Scientist: The target is phosphoadenosine phosphosulfate reductase from bacteria, and the binder is a 63-residue minibinder.

Target sequence: MSFTPDQLTQLNAELATKSPLEVVRWAIAQAAGRAIVSTNFRPYEAVVLHLATQAQADIPVLWVDHGYNRPATYKHAEQLRAQLKLNLKPFLPRMTPAHRDAVHGPIPSLDDEAGLKQFSGIMKLEPFQRGMKELAPTVWITALRKVQNPNRAGLDIVSLDANFGALKVSPVFTFTDAQMEAYLAEYKLPNEWDYFDPAKADEKRECGLHAAWGKHAAQTASAS

Starting binder, the first working design: MTKLERALYLVVMSGDGVNLSEKSQEKVRKVAKENGLTYKEFKKKVNDSHDELFDLPLKDYLS

Predicted structure:
Amino acid sequence: MSFTPDQLTQLNAELATKSPLEVVRWAIAQAAGRAIVSTNFRPYEAVVLHLATQAQADIPVLWVDHGYNRPATYKHAEQLRAQLKLNLKPFLPRMTPAHRDAVHGPIPSLDDEAGLKQFSGIMKLEPFQRGMKELAPTVWITALRKVQNPNRAGLDIVSLDANFGALKVSPVFTFTDAQMEAYLAEYKLPNEWDYFDPAKADEKRECGLHAAWGKHAAQTASAS
Amino acid sequence: MTKLERALYLVVMSGDGVNLSEKSQEKVRKVAKENGLTYKEFKKKVNDSHDELFDLPLKDYLS
């Protein structure tokens, strides 16, 4: 079903007055049993997963796992899956990272635009497309927030997804980081930023970017 | 995509840079520095970039 631009404008004005949970419940009611929520298991995303599972306990959770996540991300995903009893639907590339790296070489440099396009197609976009076709949602709930995505005209709480024609619903679209943090604290949800926390052990493999700004694996190698 | 956008994307797809070669990590850090970003600012931009791939016109990438 499509919405006219006027219908979307009126709908978004109405939903802007509702709580995120009210928005999710509305979204699920539109879906006729075919709602999904998507995740990358990145910071703040526990909020939308909690909202979705509060509205529909068994809602399918699309996770496109490219296979290159940090170990801490995978541990966080397992913690959240168990805590929220997620109906997790992981979609993986047809090549493992080891397979892809052996055939195509290391992850391309930022200067190799054609290589990055190929890498994206193999490791993220193909499994994403396959997952969306298999799940065939009418409603797709996302963690998108306005503060994160200023470059996409036409995004709002509710929009039409051009690639799949699904109704895209972003229940926390207007939330600031502070509002996300308040939600996580209220519901005691984990937030995986731990490699920024100096009070926690920093995994050496996760320090790649840290080395440039005064933290280095050699500098943090306390085992010597 | 701009150089900064490619750097952010590359970090997104590599486990926050963990799976990049040392040379590639150096290039990313150089791009962040050239754009006047602190580590915290760059990391926040990385986190905010995880869903941008889903907005791409898939026909252009998977044809």
């Amino acid at each position: 079903m499509s919405f006219t631009p006027d219908q979307l404008t009126q709908l978004n004005a109405e939903l802007a007055t509702k709580s995120p949970l009210e928005v999710v419940r509305w979204a699920i009611a539109q879906a006729a049993g075919r709602a999904i929520v998507s995740t990358n298991f990145r910071p703040y995303e526990a909020v939308v997963l909690h909202l979705a599972t509060q509205a529909q306990a068994d809602i399918p959770v699309l996770w496109v796992d490219h296979g290159y996540n940090r170990p801490a991300t995978y541990k966080h995903a397992e913690q959240l899956r168990a805590q929220l009893k997620l109906n997790l639907k992981p979609f993986l590339p047809r090549m493992t990272p080891a397979h892809r790296d052996a055939v195509h070489g290391p992850i391309p440099s930022l200067d190799d635009e054609a290589g990055l396009k190929q890498f994206s197609g193999i490791m993220k976009l193909e499994p994403f497309q396959r997952g969306m076709k298999e799940l065939a949602p009418t409603v797709w709930i996302t963690a998108l927030r306005k503060v994160q995505n200023p470059n996409r005209a036409g995004l709002d709480i509710v929009s039409l997804d051009a690639n799949f024609g699904a109704l895209k619903v972003s229940p926390v679209f207007t939330f600031t980081d502070a509002q996300m943090e308040a939600y996580l604290a209220e519901y005691k949800l984990p937030n995986e930023w731990d490699y920024f926390d100096p009070a926690k052990a920093d995994e050496k493999r996760e320090c790649g970017l840290h080395a440039a700004w005064g933290k280095h694996a050699a500098q943090t190698a306390s085992a010597s | 995509m701009t150089k900064l956008e490619r750097a952010l994307y590359l970090v997104v797809m590599s486990g926050d840079g963990v799976n990049l070669s040392e040379k590639s990590q150096e290039k990313v850090r150089k791009v962040a520095k050239e754009n006047g970003l602190t580590y915290k600012e760059f990391k926040k931009k990385v986190n905010d970039s995880h869903d941008e791939l889903f907005d791409l016109p898939l026909k252009d990438y998977l044809s």

Both the structures and the binding effects we discuss are computed, and no experiment has tested them. Is predicted binding gained or reduced with K to M at position 43, on the binder's third helix?

Colleague: Neither; predicted binding is unchanged, so K43 stays. K43 sits only lightly against the target's W193, Y195 and F196. M43 settles on F196, and its backbone hydrogen-bonds to Y195. The pose also shifts: the binder's R6 loses its hydrogen bond to the backbone of the target's L110, while Y9 and L10 gain contact with E113. These gains and losses may offset each other.

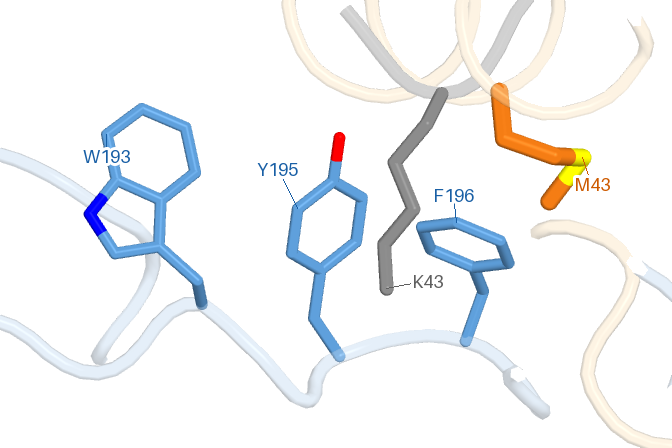
K43M in close-up, with the old side chain in gray, the new one in orange and the target's W193, Y195 and F196 in blue. These views use one predicted model apiece and draw its polar contacts as dashes; the text goes by what most predictions agree on, which may be fewer bonds.

Scientist: Could R to K at position 6, on the first helix, give the binder a tighter hold on the target?

Colleague: No, the modelled hold stays similar, and R6 is kept. R6 forms a salt bridge with the target's E113, hydrogen-bonds to the backbone of L110 and lies against L116. K6 gives up the hydrogen bond but keeps the salt bridge and the L116 contact. Preserving the positive charge opposite E113 probably matters most here.

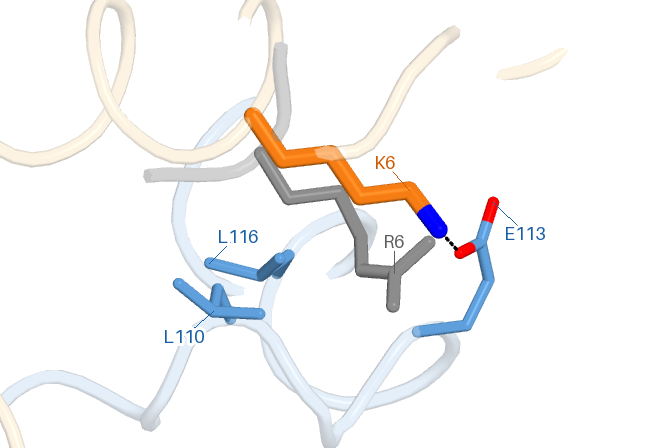
R6K in close-up, with the target's L110, E113 and L116.

Scientist: I wonder if you could help me understand the effect of K to F at position 43 on how well the binder recognises the target.

Colleague: Predicted recognition looks essentially the same, so the working design keeps K43. In place of lysine's loose contacts, F43 rests on the target's F196, L209 and H210. Further along the helix, L56 and L58 lose their backbone hydrogen bonds to N163. The new aromatic contact may simply be paid for by those losses.

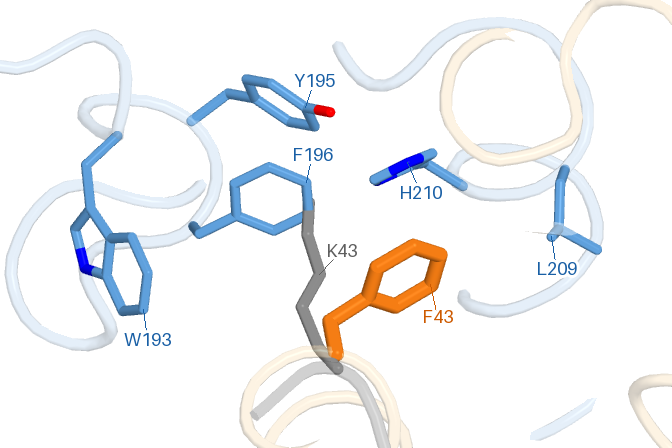
K43F in close-up, with the target's W193, Y195, F196, L209 and H210.

Scientist: Estimate whether K to L at position 43 improves, impairs, or maintains binding.

Colleague: It likely maintains binding, and K43 remains. L43 makes a firmer contact with the target's Y195. Nearby, the binder's N47 gains a hydrogen bond to Y195 but leaves W193. One greasy contact at this spot seems to add little overall.

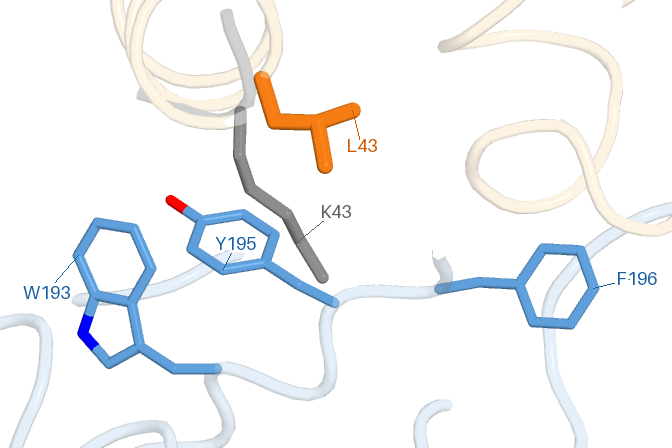
K43L in close-up, with the target's W193, Y195 and F196.

Scientist: Is predicted binding gained or reduced with F to Y at position 54, on the third helix?

Colleague: Neither; the prediction is unchanged, and F54 stays. F54 lies against the target's K124, F128 and W140. Y54 keeps all three contacts and adds a hydrogen bond to K124. The aromatic ring is common to both, which may be why they look equivalent.

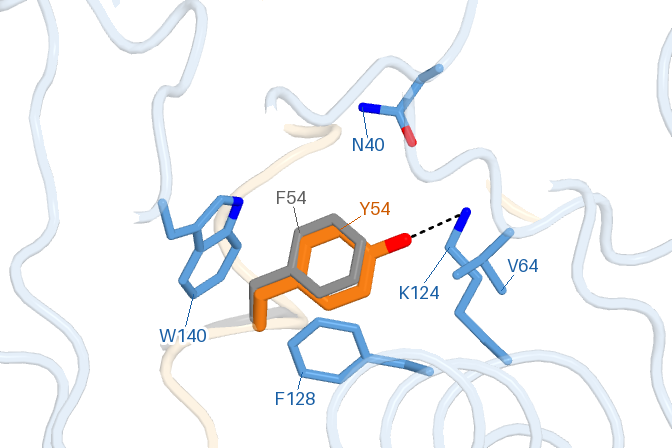
F54Y in close-up, with the target's N40, V64, K124, F128 and W140.

Scientist: Could K to H at position 3, near the start of the first helix, give a tighter hold?

Colleague: No, the expected hold stays similar, so K3 is retained. Either residue touches the target's L110. Elsewhere, the binder's L10 picks up L116, while H50 loses its hydrogen bond to R42. With the local contact preserved, a small net effect is plausible.

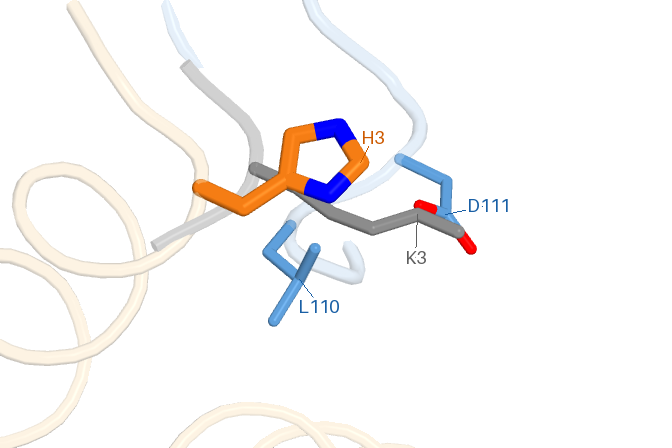
K3H in close-up, with the target's L110 and D111.

Scientist: What would E to R at position 52, on the third helix, do to how well the binder recognises the target?

Colleague: Predicted recognition looks essentially the same, and E52 stays. E52 has no lasting contact in this model, and R52 only grazes the target's N149 and R152. Arginine beside R152 puts two positive charges near each other, which may limit any benefit.

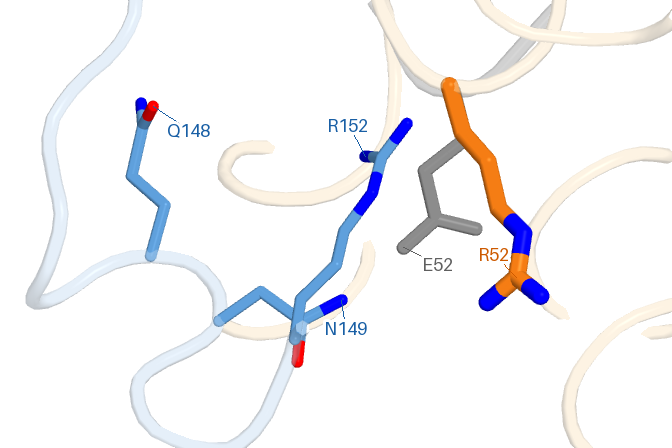
E52R in close-up, with the target's Q148, N149 and R152.

Scientist: Estimate whether K to Y at position 43 improves, impairs, or maintains binding.

Colleague: It likely maintains binding, leaving K43 in place. The lysine's light contacts with the target's W193, Y195 and F196 disappear, and Y43 makes no lasting ones of its own. Since so little was held there, little seems to be lost.

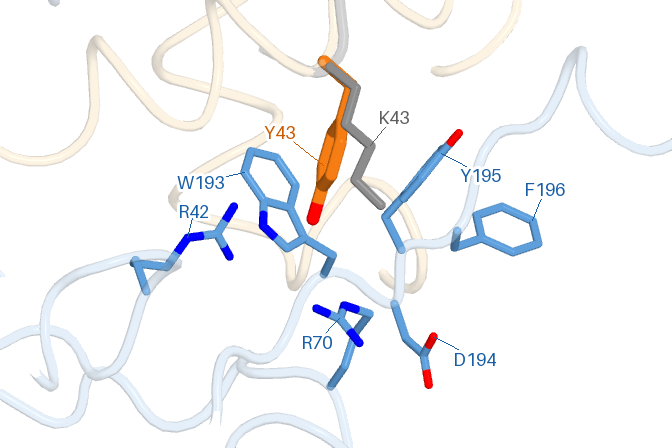
K43Y in close-up, with the target's R42, R70, W193, D194, Y195 and F196.

Scientist: Is predicted binding gained or reduced with L to Y at position 53, also on the third helix?

Colleague: Neither; it's unchanged in the prediction, and L53 is kept. Both side chains rest on the target's K124. The binder's H50 trades a hydrogen bond to R42 for one to E45, and M13 loses M123. The larger ring brings no extra contact of its own.

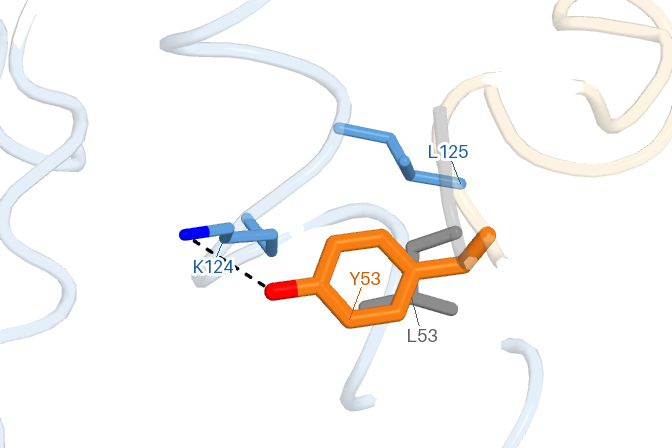
L53Y in close-up, with the target's K124 and L125.

Scientist: Could Y to Q at position 39, at the start of the third helix, give the binder a tighter hold?

Colleague: Yes, a tighter hold is predicted, so Q39 is carried forward. Y39 touches the target's H210 and W213; Q39 touches L209 and A212 instead. The pose shifts too. The backbones of V46 and D48 gain hydrogen bonds to R42 and Q148, L10 reaches L116, and H50 loses its contacts with N40 and R42. These contacts don't clearly explain the gain.

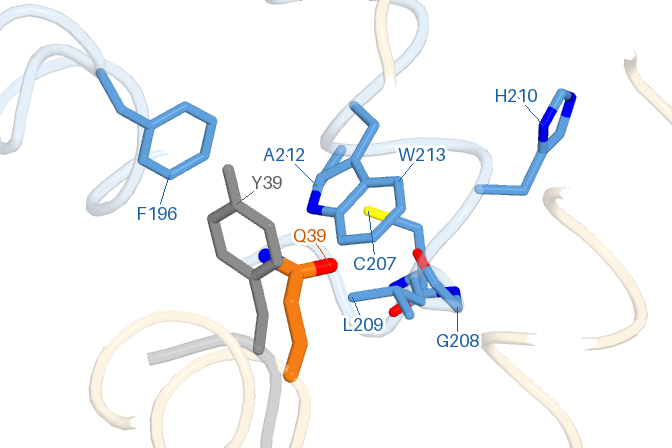
Y39Q in close-up, with the target's F196, C207, G208, L209, H210, A212 and W213.

Scientist: With Q39 in the working design, how would L to I at position 10, on the first helix, affect recognition of the target?

Colleague: Predicted recognition looks essentially the same, and L10 stays. L10 touches the target's S109, L110 and L116, whereas I10 keeps only L116. The binder's K27 gains a hydrogen bond to S109. The two side chains are alike in size and greasiness, which may account for the small effect.

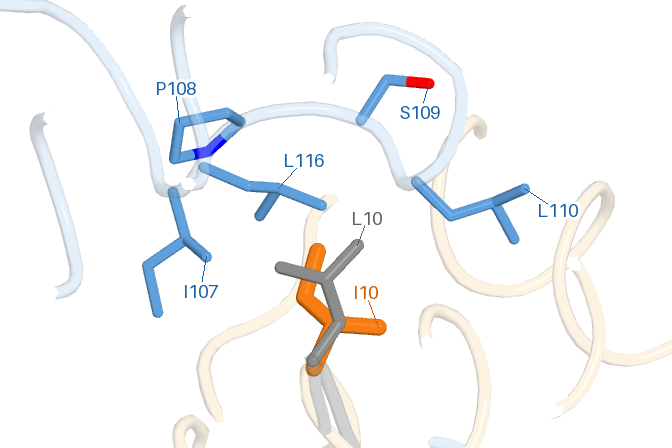
L10I in close-up, with the target's I107, P108, S109, L110 and L116.

Scientist: Estimate whether Q to K at position 25, on the second helix, improves, impairs, or maintains binding.

Colleague: It likely maintains binding, so Q25 remains. Q25 hydrogen-bonds to the target's H210; K25 gives that up and lies against L209. One modest contact replaces another, which fits a flat result.

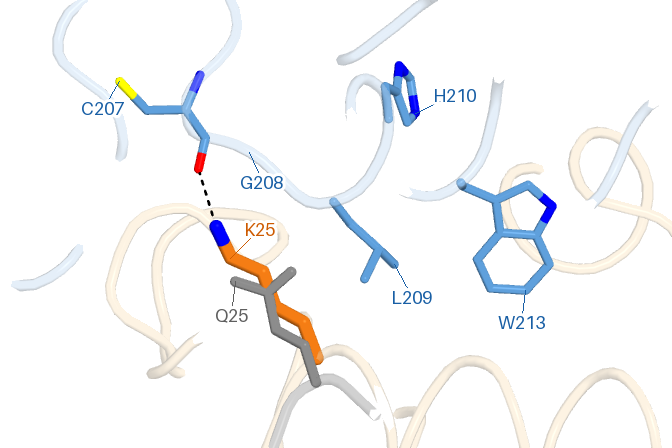
Q25K in close-up, with the target's C207, G208, L209, H210 and W213.

Scientist: Is predicted binding gained or reduced with L to Y at position 10?

Colleague: Reduced, according to the prediction, so L10 is kept. Y10 actually has more contacts: it adds the target's I107 and P108 to S109, L110 and L116, and hydrogen-bonds to the backbones of P108 and L110. The contact list therefore doesn't explain the loss. The ring's extra bulk may carry a cost that the list doesn't show.

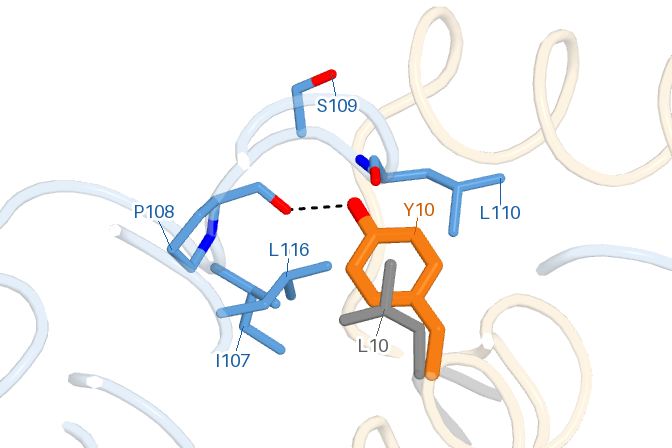
L10Y in close-up, with the target's I107, P108, S109, L110 and L116.

Scientist: Could P to A at position 57, within the third helix, give a tighter hold?

Colleague: Yes, a tighter hold is predicted, and A57 joins Q39 in the working design. Both P57 and A57 touch the target's L125, so the direct contact doesn't account for it. As the pose shifts, the binder's D51 gains a salt bridge with R152 and E52 a hydrogen bond to N149, though Y9 and L10 leave L116. Alanine suits a helix better than proline, which may help.

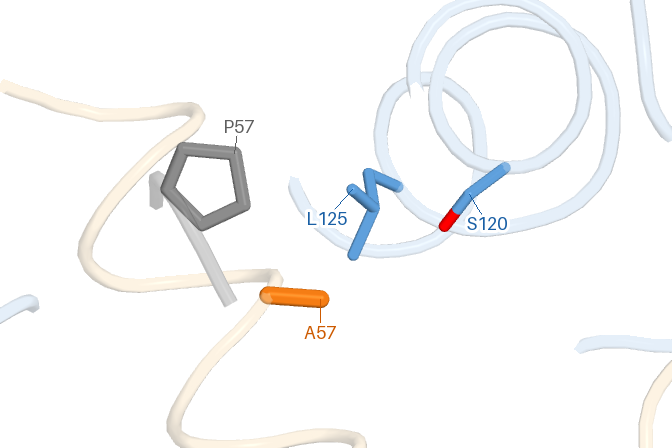
P57A in close-up, with the old binder laid onto the new pose and the target's S120 and L125.

Scientist: And L to F at position 10: what does it do to how well the binder recognises the target?

Colleague: Predicted recognition suffers, so L10 stays. F10 keeps the target's S109 and L110 and adds L116. However, the pose shifts, and the binder's R6 loses both its salt bridge with E113 and its hydrogen bond to the backbone of L110. The larger ring may be crowding this part of the interface.

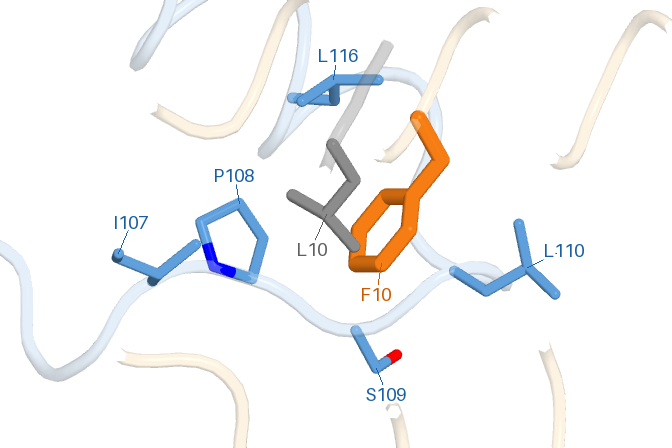
L10F in close-up, with the target's I107, P108, S109, L110 and L116.

Scientist: Estimate whether R to Q at position 6 improves, impairs, or maintains binding.

Colleague: It likely impairs binding, and R6 is kept. Q6 retains only a slight touch on the target's E113; the salt bridge, the hydrogen bond to the backbone of L110 and the L116 contact all go. Glutamine is uncharged, so it can't replace the salt bridge.

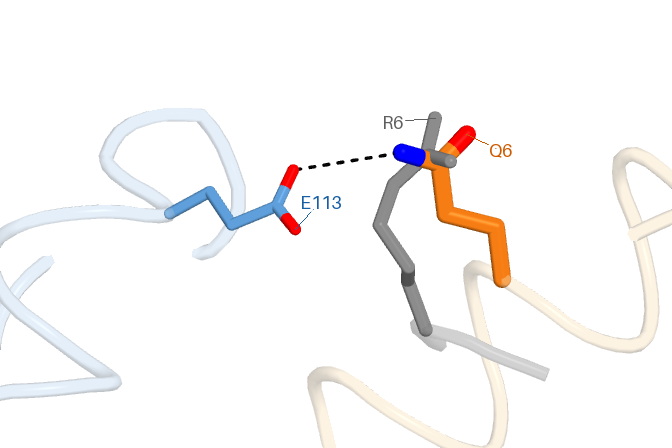
R6Q in close-up, with the old binder laid onto the new pose and the target's E113.

Scientist: Where does that leave the working design?

Colleague: The overall best carries two mutations, Y39Q and P57A, and is predicted to bind far better than the starting design.

Final binder: MTKLERALYLVVMSGDGVNLSEKSQEKVRKVAKENGLTQKEFKKKVNDSHDELFDLALKDYLS

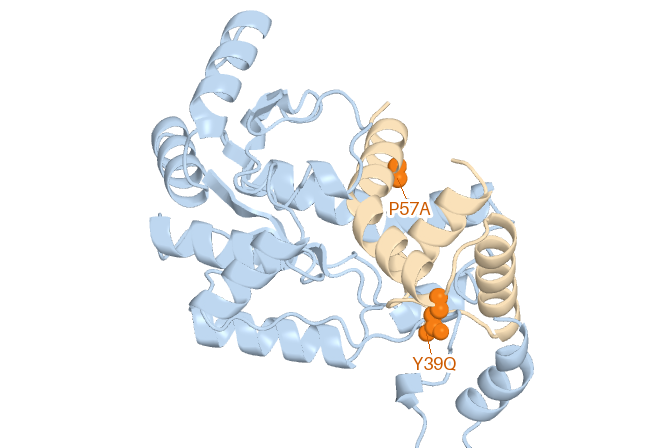
The whole final complex, with the target in pale blue, the binder in pale orange and the side chains that differ from the start as orange spheres.

Scientist: So what does this target want from a binder?

Colleague: On the first helix, the predictions favor a positive charge at position 6, facing the target's E113: lysine holds level with arginine, while glutamine loses ground. Position 10, by L110, favors a mid-sized greasy residue. Leucine and isoleucine look equivalent, and the aromatics Y and F are best avoided.

On the third helix, glutamine is favored over tyrosine at 39, and alanine over proline at 57. Both gains came with shifts in pose, so the reasons remain uncertain. Position 43 is forgiving: K, M, F, L and Y all come out level. The single swaps at 3, 25, 52, 53 and 54 also change little, so they offer no clear route to improvement.

The rest of the final interface suggests what to preserve, though no mutation tests it. Acidic D16 meets the target's R42 and R70, D51 and D55 meet R152, and D60 meets K117. Basic K27 and K44 pair with D111 and D177. Greasy or aromatic side chains at 13, 54, 58, 61 and 62 cover a patch that includes F119, L125, F128 and F164. The sensible course is to keep those charges matched and that patch covered, and to avoid bulk at 10 or loss of charge at 6.